# Swapping side chains on a nanobody against a cupin domain

The target was a cupin domain-containing protein from the Terrabacteria group, and the sequence here may represent just one domain of it.

Target sequence: MMFKKIIIPKEELQFRQDGFDNKYLINEGSRAIGLFAISKNQEIPAQISAQDVCFFIIEGNIEVMLDDKNFNMKEGELLLIPKQTAYTVKMIEDTKFLTVRM

Starting nanobody (VHH): EVQLVESGGGLVQTGGSLRLSCTASGSLLKFNTMGWYRQVPGTQYELVAGIDFFGVTTYEDSVKGRFTISRDNAKNTLYLQMNSLKPEDTGMYYCAGKLGNRAPSSWGQGTQVTVSS

Predicted structure:
Amino acid sequence: MMFKKIIIPKEELQFRQDGFDNKYLINEGSRAIGLFAISKNQEIPAQISAQDVCFFIIEGNIEVMLDDKNFNMKEGELLLIPKQTAYTVKMIEDTKFLTVRM
Amino acid sequence: EVQLVESGGGLVQTGGSLRLSCTASGSLLKFNTMGWYRQVPGTQYELVAGIDFFGVTTYEDSVKGRFTISRDNAKNTLYLQMNSLKPEDTGMYYCAGKLGNRAPSSWGQGTQVTVSS
Repeated sequence: MMFKKIIIPKEELQFRQDGFDNKYLINEGSRAIGLFAISKNQEIPAQISAQDVCFFIIEGNIEVMLDDKNFNMKEGELLLIPKQTAYTVKMIEDTKFLTVRM
Repeated sequence: EVQLVESGGGLVQTGGSLRLSCTASGSLLKFNTMGWYRQVPGTQYELVAGIDFFGVTTYEDSVKGRFTISRDNAKNTLYLQMNSLKPEDTGMYYCAGKLGNRAPSSWGQGTQVTVSS
């Protein structure tokens, strides 16, 4: 837990070739805040979360597909995905992002 | 198709510890969720601990604080650290992966955990 400390999210993560880097700032059952660094072209498998999910792009570019819509997301952009909604994510560039589940 | 092989089971006394391993023939990152399931003789399978693609963990209430699920993506291995074991933890433990919101689609052969009084 990194309470009472200033965090610079992009400095907490390194890109990896054999997977991705991640760090959970909070990971408490149904609520979590996570940081991720995922390399270009790695696709996240189809997901359905029991919680509402926020994606916030720290640096890079991803495509989020949900229902019949595509969202291209770049640095500084945020997308809210309702609970029980299927989505997939495609890395357009090496991307660092934050997720919130609540 | 990813194949899963469990190991690390055995006989242990109450209060003891075991670490289960599940080695995959391919990347664990292909699953949206992985988990450890157990079957006590004469009962249904039950989820003991799960970990999703992003690393979010869930635990059955009876094992919270005693069991820890983890994974090593570089080694394609899922772990279950089992501490403070109780006789009621006895059963066959299975590693499984899900490719959606339905029942797991890939299963291992199981590893037996027996906790004696």

The target site lay mostly on strands, which carried aromatic residues (Phe20, Tyr24, Phe36, Phe55, Phe97), aliphatic ones (Ile38, Ile44) and polar or charged ones such as Asn22, Gln42, Glu43 and Arg101. Its loops contributed Asp18, Tyr87 and the stretch from Pro45 to Ile48.

Every structure and every effect on binding described here was a computational prediction, not an experimental measurement. Residues are numbered sequentially along each chain, not by an antibody scheme. All swaps were made in the binder's loops (CDR1, CDR2 and CDR3), and each variant was built from and compared with the incumbent, the best design up to that point.

## Phe31Leu/Phe54Met

Phe31Leu/Phe54Met was expected to leave binding about the same. Aromatic rings in CDR1 and CDR2 gave way to more flexible hydrophobic side chains. Neither this variant nor the starting design could be placed reliably on the target, so there were no contacts to compare, and the starting design remained the incumbent.

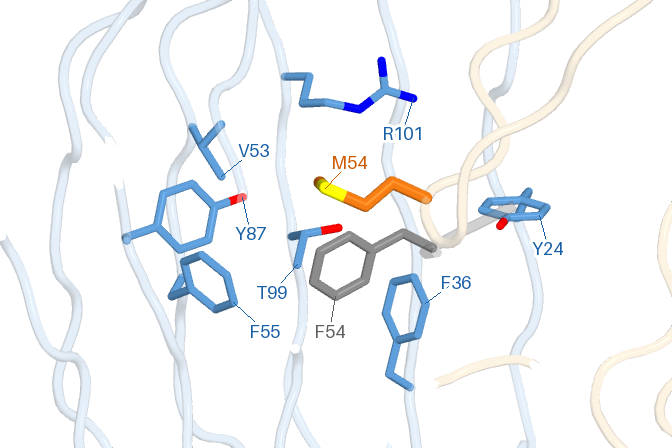
Phe54Met is shown with the old side chain in gray, the new one in orange, and target residues including Tyr24, Phe36 and Phe55 in blue. Throughout, dashed lines are the polar contacts of just the one model drawn; some don't hold up in repeat predictions, and the text doesn't count them.

## Phe54Pro

Phe54Pro was expected to hurt and was dropped. Proline removes the aromatic ring and restricts the backbone, either of which might have mattered in CDR2, but the binding position was uncertain both before and after.

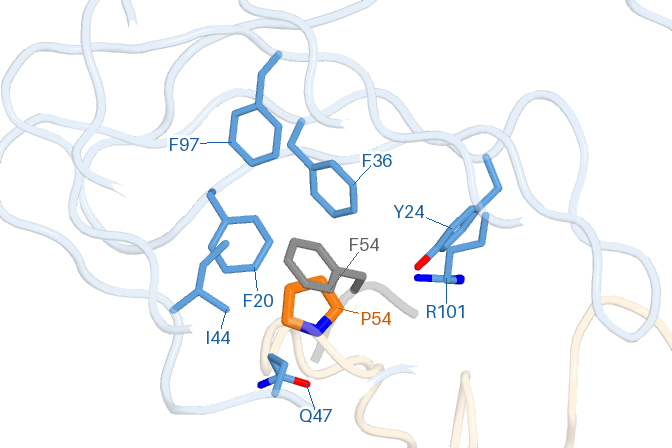
Phe54Pro appears with target residues including Tyr24, Phe36, Ile44 and Phe97.

## Leu29Phe/Phe53Met/Gly55Gln/Thr57Ile

The prediction for Leu29Phe/Phe53Met/Gly55Gln/Thr57Ile was that it would hurt. It added a ring to CDR1, removed one from CDR2 and enlarged two other CDR2 residues. With four swaps and no trustworthy complex, the loss could not be traced, and the starting design stayed.

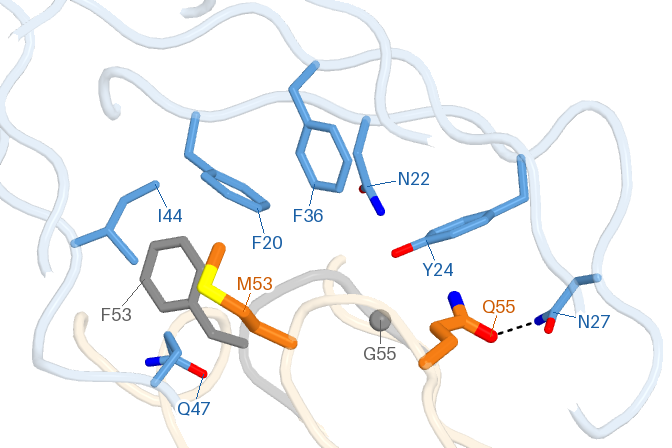
Phe53Met and Gly55Gln are drawn with target residues including Phe20, Asn22 and Tyr24.

## Gly55Thr

Gly55Thr was expected to help, and this variant became the incumbent. The binder now had a credible position on the target, with Thr55 in CDR2 hydrogen bonding to target Asn22. A hydroxyl is a natural partner for an asparagine amide, and glycine offers no side chain at all. Threonine may also have reduced the loop's flexibility.

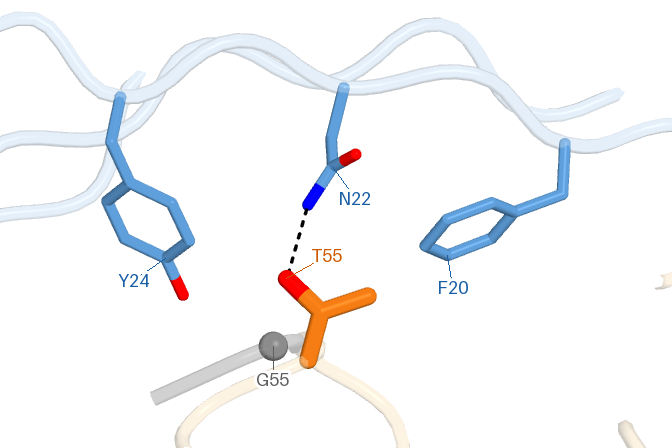
Gly55Thr is shown with target Phe20, Asn22 and Tyr24.

## Val56Ile/Leu99Arg

Together, Val56Ile/Leu99Arg were expected to help, and both were carried forward. In CDR2, Val56 had only grazed target Tyr24 and Arg101, whereas Ile56, one carbon larger, packed against Tyr24. Neither leucine nor arginine at CDR3 position 99 made a consistent target contact at this stage. Better packing on the tyrosine was therefore a plausible explanation, though neither swap was tested alone.

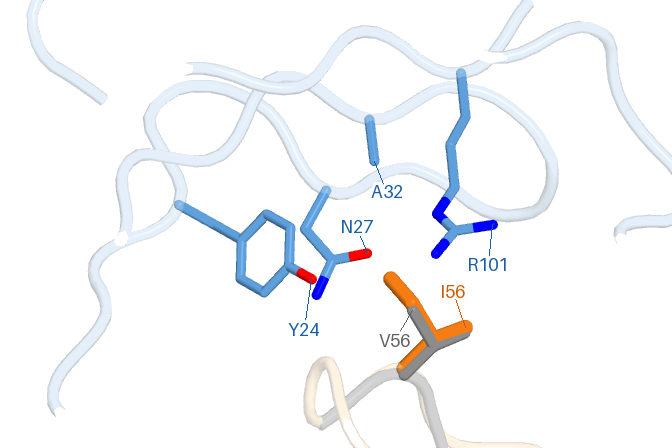
Val56Ile appears with target Tyr24, Asn27, Ala32 and Arg101.

## Phe31Ser

Phe31Ser was expected to hurt badly and was discarded. Phe31 in CDR1 had merely brushed target Pro45, yet with serine the binder no longer had a reliable placement. So slight a contact did not explain the loss. The ring may have supported the loop itself, a job that leucine, tolerated earlier alongside Phe54Met, could perhaps also do.

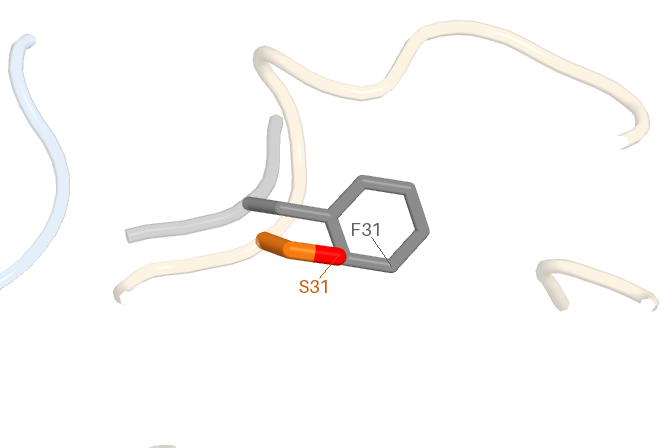
Phe31Ser is shown with no target residue close enough to be drawn.

## Phe31Arg/Asn32Arg/Phe53Gly/Phe54Trp

Combining Phe31Arg/Asn32Arg/Phe53Gly/Phe54Trp was expected to hurt severely, so the incumbent stood. Beyond Phe31's light touch, binder Asn32 had rested on target Pro45 and hydrogen bonded to the Ala46 backbone. Binder Phe53 had packed against target Phe20, Ile38, Ile44 and Pro45. Binder Phe54 had nestled against target Phe36, Ile44, Gln47 and Phe97, with backbone hydrogen bonds to Asn22 and Tyr24.

The variant gave no convincing complex. Deleting one ring, enlarging its neighbor and adding two charges could each have disturbed this largely hydrophobic fit.

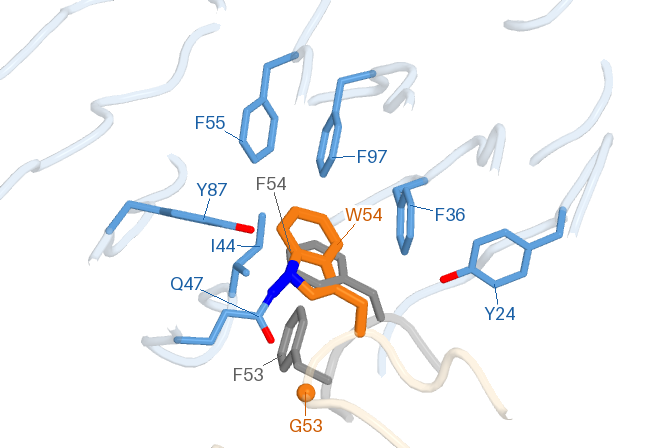
Phe54Trp and Phe53Gly are drawn with target residues including Phe36, Ile44, Gln47 and Phe97.

## Ile56Thr

On its own, Ile56Thr was expected to hurt greatly. Ile56 had packed against target Tyr24, while Thr56 instead hydrogen bonded to target Tyr24 and Arg101. Polar groups must give up water to pair at an interface, so the new bonds probably repaid less than the lost nonpolar packing had provided. Isoleucine stayed.

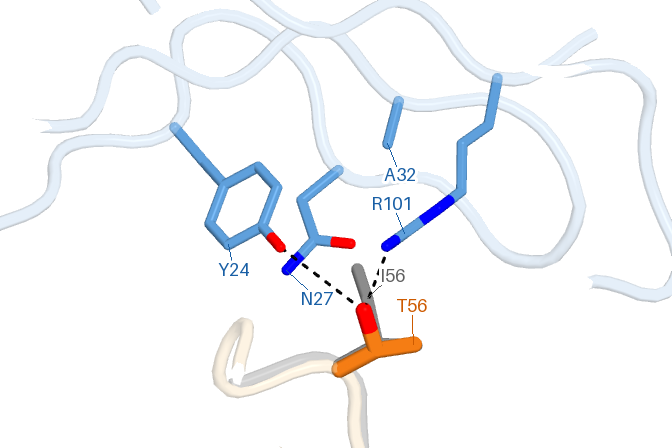
Ile56Thr is shown with target Tyr24, Asn27, Ala32 and Arg101.

## Leu29Trp/Lys30Ser/Asn32Ile/Ile56Tyr

Leu29Trp/Lys30Ser/Asn32Ile/Ile56Tyr was rejected because it was expected to hurt badly. Binder Leu29 had lain against target Phe20, and binder Ile56 against target Tyr24, where large rings may not have fitted. Lys30 had only skimmed target Pro45, while isoleucine at binder position 32 offered no polar side chain for the target's Ala46 backbone. The variant's placement was too uncertain to separate these possibilities.

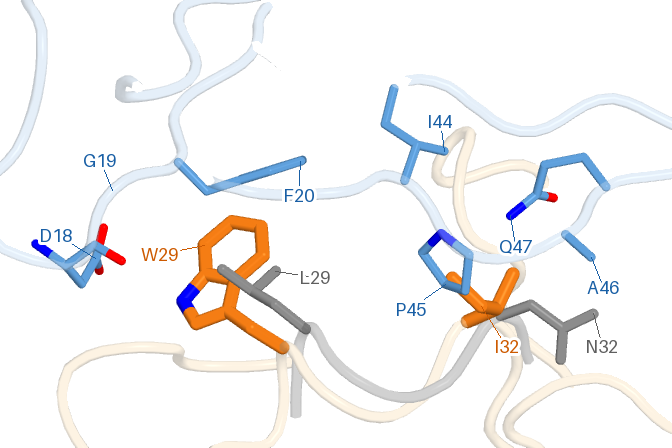
Leu29Trp and Asn32Ile, with the variant laid onto the earlier design's pose, appear with target residues including Phe20, Pro45 and Ala46.

## Leu29Ile

Leu29Ile was expected to hurt sharply and was not kept. Leucine had packed against target Phe20, but its isomer left the binder without a dependable position. Isoleucine branches closer to the backbone, which suggested that shape mattered here as well as hydrophobicity.

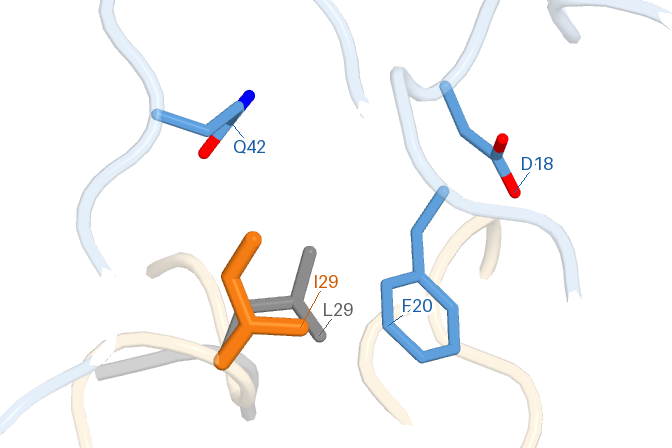
Leu29Ile is drawn with target Asp18, Phe20 and Gln42.

## Phe54Asp/Ile56Val

The pair Phe54Asp/Ile56Val was expected to hurt heavily, leaving the incumbent in place. Aspartate put a charge where the ring had met target Phe36, Ile44 and Phe97, and valine shortened the side chain on target Tyr24. Both were plausible costs, though no reliable complex emerged to distinguish them.

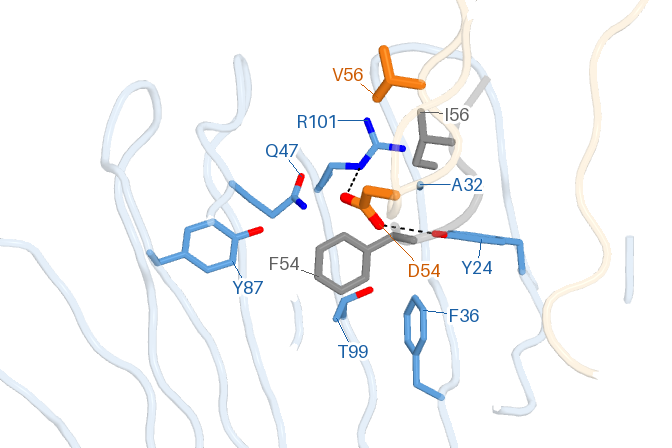
Phe54Asp and Ile56Val appear with target residues including Tyr24, Phe36, Gln47 and Arg101.

## Phe54Lys

Phe54Lys was expected to hurt badly and was set aside. The ring's extensive packing gave way to an uncertain placement. This single swap suggested that lysine, a flexible chain with a charged tip, was a poor match for the hydrophobic patch around target Phe36 and Phe97.

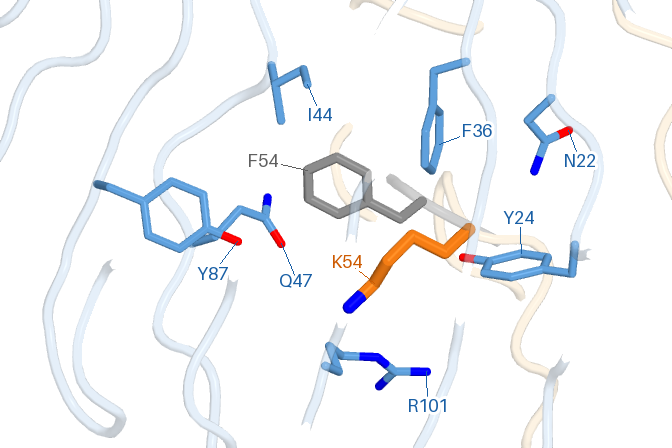
Phe54Lys is shown with target residues including Tyr24, Phe36, Ile44 and Gln47.

## Lys30Tyr/Asn32Ser/Thr58Lys/Ser105Asn

Lys30Tyr/Asn32Ser/Thr58Lys/Ser105Asn was expected to help, and all four swaps entered the incumbent. Tyr30 grazed target Pro45, as lysine had. Ser32 kept the hydrogen bond to the target's Ala46 backbone but lost asparagine's packing on Pro45. Binder positions 58 and 105 had no persistent target contact before or after.

The gains appeared at unchanged residues. Binder Leu29 now also packed against target Gln42, and binder Arg99 formed a salt bridge with target Glu43 and leaned on Pro45. The loops may have settled differently, but no single swap could take the credit.

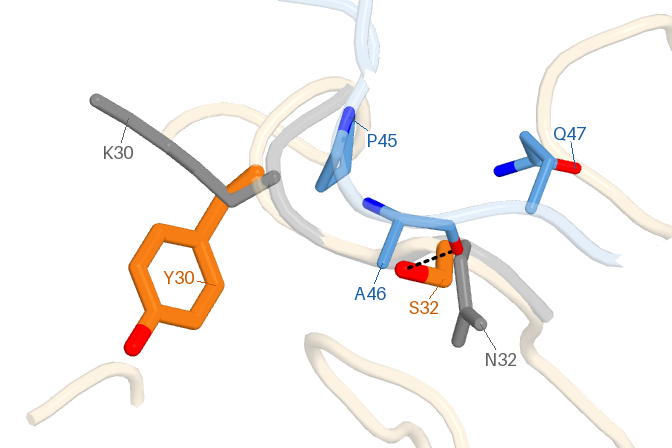
Asn32Ser and Lys30Tyr are drawn with target Pro45, Ala46 and Gln47.

## Leu29His/Tyr30Ser/Ser32Thr/Phe53Tyr

Against the new incumbent, Leu29His/Tyr30Ser/Ser32Thr/Phe53Tyr was expected to hurt severely and was dropped. Leu29 had packed against target Phe20 and Gln42, and binder Phe53 against target Phe20, Ile44 and Pro45. More polar replacements may have suited those surfaces poorly. The variant also removed a ring near target Pro45 and added a methyl beside the bond to Ala46, and its unresolved placement left the cause open.

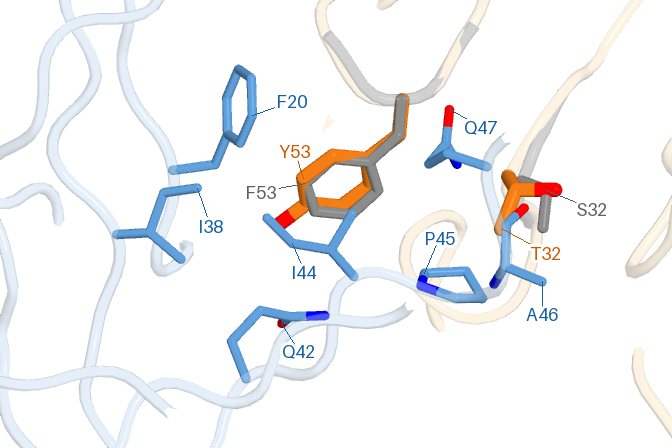
Phe53Tyr and Ser32Thr, with the variant laid onto the earlier design's pose, appear with target residues including Phe20, Ile44, Pro45 and Ala46.

## Phe53Ile

Phe53Ile alone was expected to hurt greatly, so phenylalanine stayed. The variant had no well-defined position on the target. Isoleucine is hydrophobic, but it probably could not span target Phe20, Ile44 and Pro45 as the broad, flat ring had.

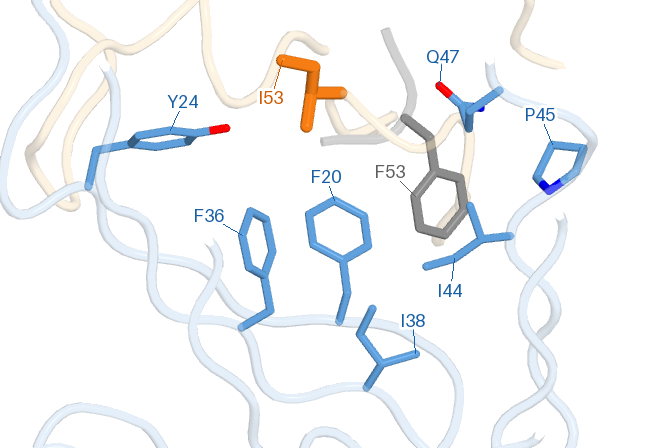
Phe53Ile is shown with target residues including Phe20, Ile38, Ile44 and Pro45.

## Leu28Ile/Leu29Thr/Ile56Val/Arg99Leu

The set Leu28Ile/Leu29Thr/Ile56Val/Arg99Leu was expected to hurt badly and was discarded. Binder Leu28 had made no lasting target contact. The other swaps shortened the side chains on target Phe20 and Tyr24 and removed the charge paired with target Glu43. Any of them could have contributed to the loss of a reliable complex.

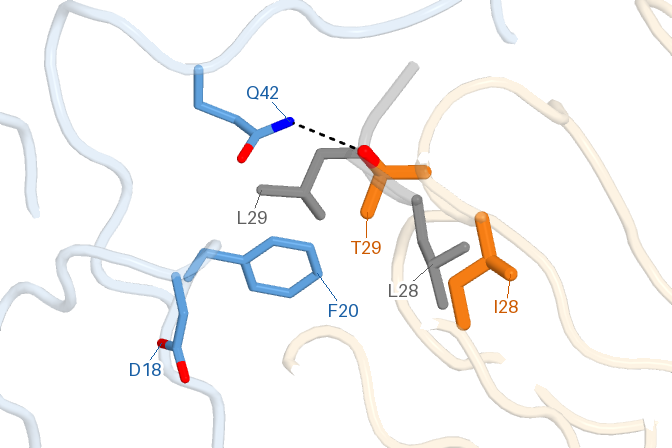
Leu29Thr and Leu28Ile are drawn with target Asp18, Phe20 and Gln42.

## Thr55Asn

Thr55Asn was expected to hurt, and threonine was retained. In the incumbent, Thr55 both hydrogen bonded to target Asn22 and packed against target Phe20. Asn55 kept only the hydrogen bond, suggesting that threonine's value came partly from its methyl group.

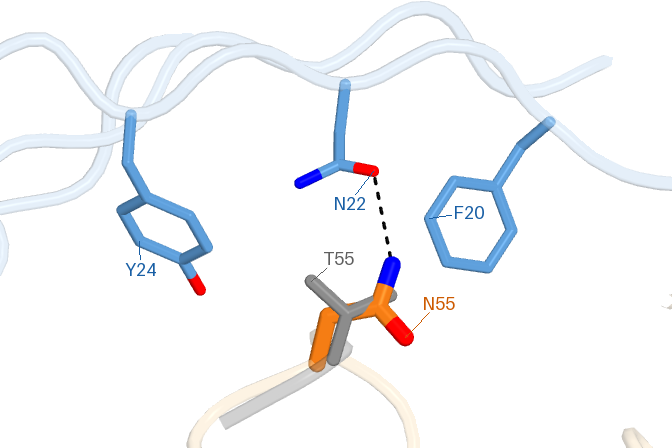
Thr55Asn appears with target Phe20, Asn22 and Tyr24.

## Ser32Asn/Thr55Gly/Ile56Val/Asn101Gly

Ser32Asn/Thr55Gly/Ile56Val/Asn101Gly was expected to hurt heavily and was not adopted. Three swaps restored starting residues, and the fourth removed a CDR3 side chain that had packed against target Ile48. The binder could no longer be placed with confidence. Asn32 had bonded to target Ala46 in an earlier incumbent, so trimming the other three side chains seemed the likelier cause.

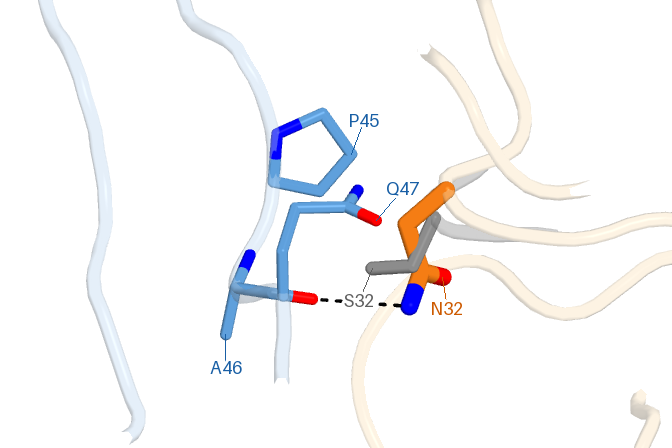
Ser32Asn is shown with target Pro45, Ala46 and Gln47.

## Leu29Phe/Asp52Glu/Phe53Tyr/Phe54Tyr

Taken together, Leu29Phe/Asp52Glu/Phe53Tyr/Phe54Tyr were expected to hurt severely, and the incumbent held. Binder Asp52 had only brushed target Gln47, but the other three residues had supplied much of the hydrophobic packing, with Phe54 by now also reaching target Phe55. Every swap added bulk, and the tyrosines added hydroxyls. Crowding or unpaired polar groups may have been responsible, though no dependable complex showed which.

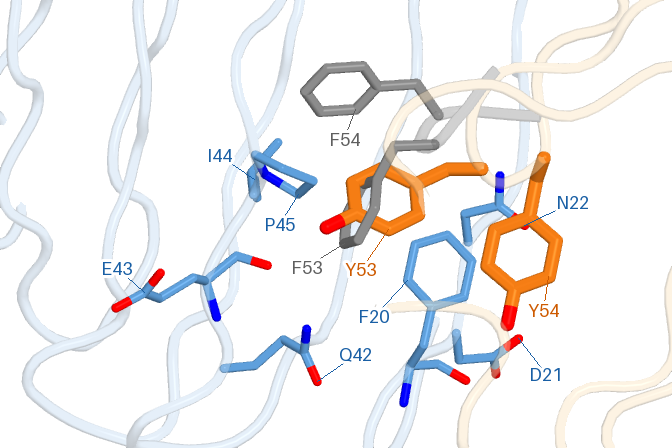
Phe54Tyr and Phe53Tyr, with the variant laid onto the earlier design's pose, appear with target residues including Phe20, Asn22, Ile44 and Pro45.

## The resulting design

The best design carried Lys30Tyr/Asn32Ser/Gly55Thr/Val56Ile/Thr58Lys/Leu99Arg/Ser105Asn. It was predicted to bind far better than the starting nanobody, and its interface was modelled with confidence.

Final sequence: EVQLVESGGGLVQTGGSLRLSCTASGSLLYFSTMGWYRQVPGTQYELVAGIDFFTITKYEDSVKGRFTISRDNAKNTLYLQMNSLKPEDTGMYYCAGKRGNRAPNSWGQGTQVTVSS

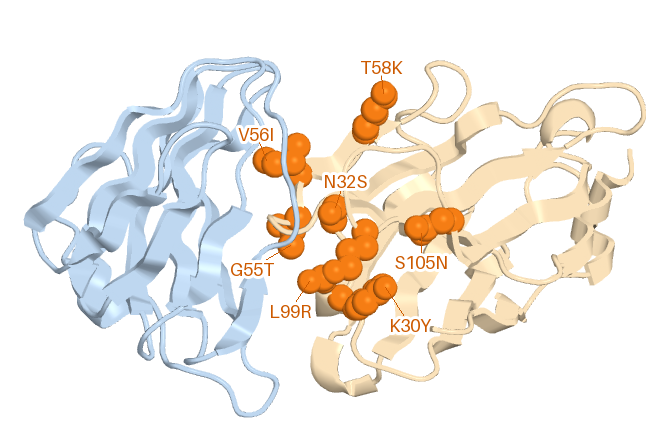
The whole final complex is shown with the target in pale blue, the binder in pale orange, and side chains that differ from the start as orange spheres.

## What this target wants from a binder

The predictions favored a hydrophobic center in CDR2. Binder Phe53 covered target Phe20, Ile44 and Pro45, while binder Phe54 met target Phe36, Ile44, Gln47, Phe55 and Phe97 and made backbone hydrogen bonds to Asn22 and Tyr24. Binder position 55 did best with threonine, which both bonded to target Asn22 and packed against Phe20. Position 56 did best with isoleucine against target Tyr24.

Around that center, the models favored leucine at binder position 29, against target Phe20 and Gln42, and a small polar residue at 32 to bond with the target's Ala46 backbone. They also favored keeping binder Phe31 despite its slight contact. In CDR3, Arg99 paired with target Glu43 and Asn101 rested on target Ile48, while framework Ala74 made a backbone hydrogen bond to target Asp18. The separate contributions of binder positions 32, 74, 99 and 101 were never isolated.

Single swaps argued against isoleucine at binder position 29 or 53, serine at 31, lysine or proline at 54, asparagine at 55 and threonine at 56. Larger rings at 29, 53, 54 and 56 also fared poorly, though they were tried only in combinations. Overall, the predictions favored preserving closely fitted nonpolar packing, and adding hydrogen bonds where they did not displace it at the center of the interface.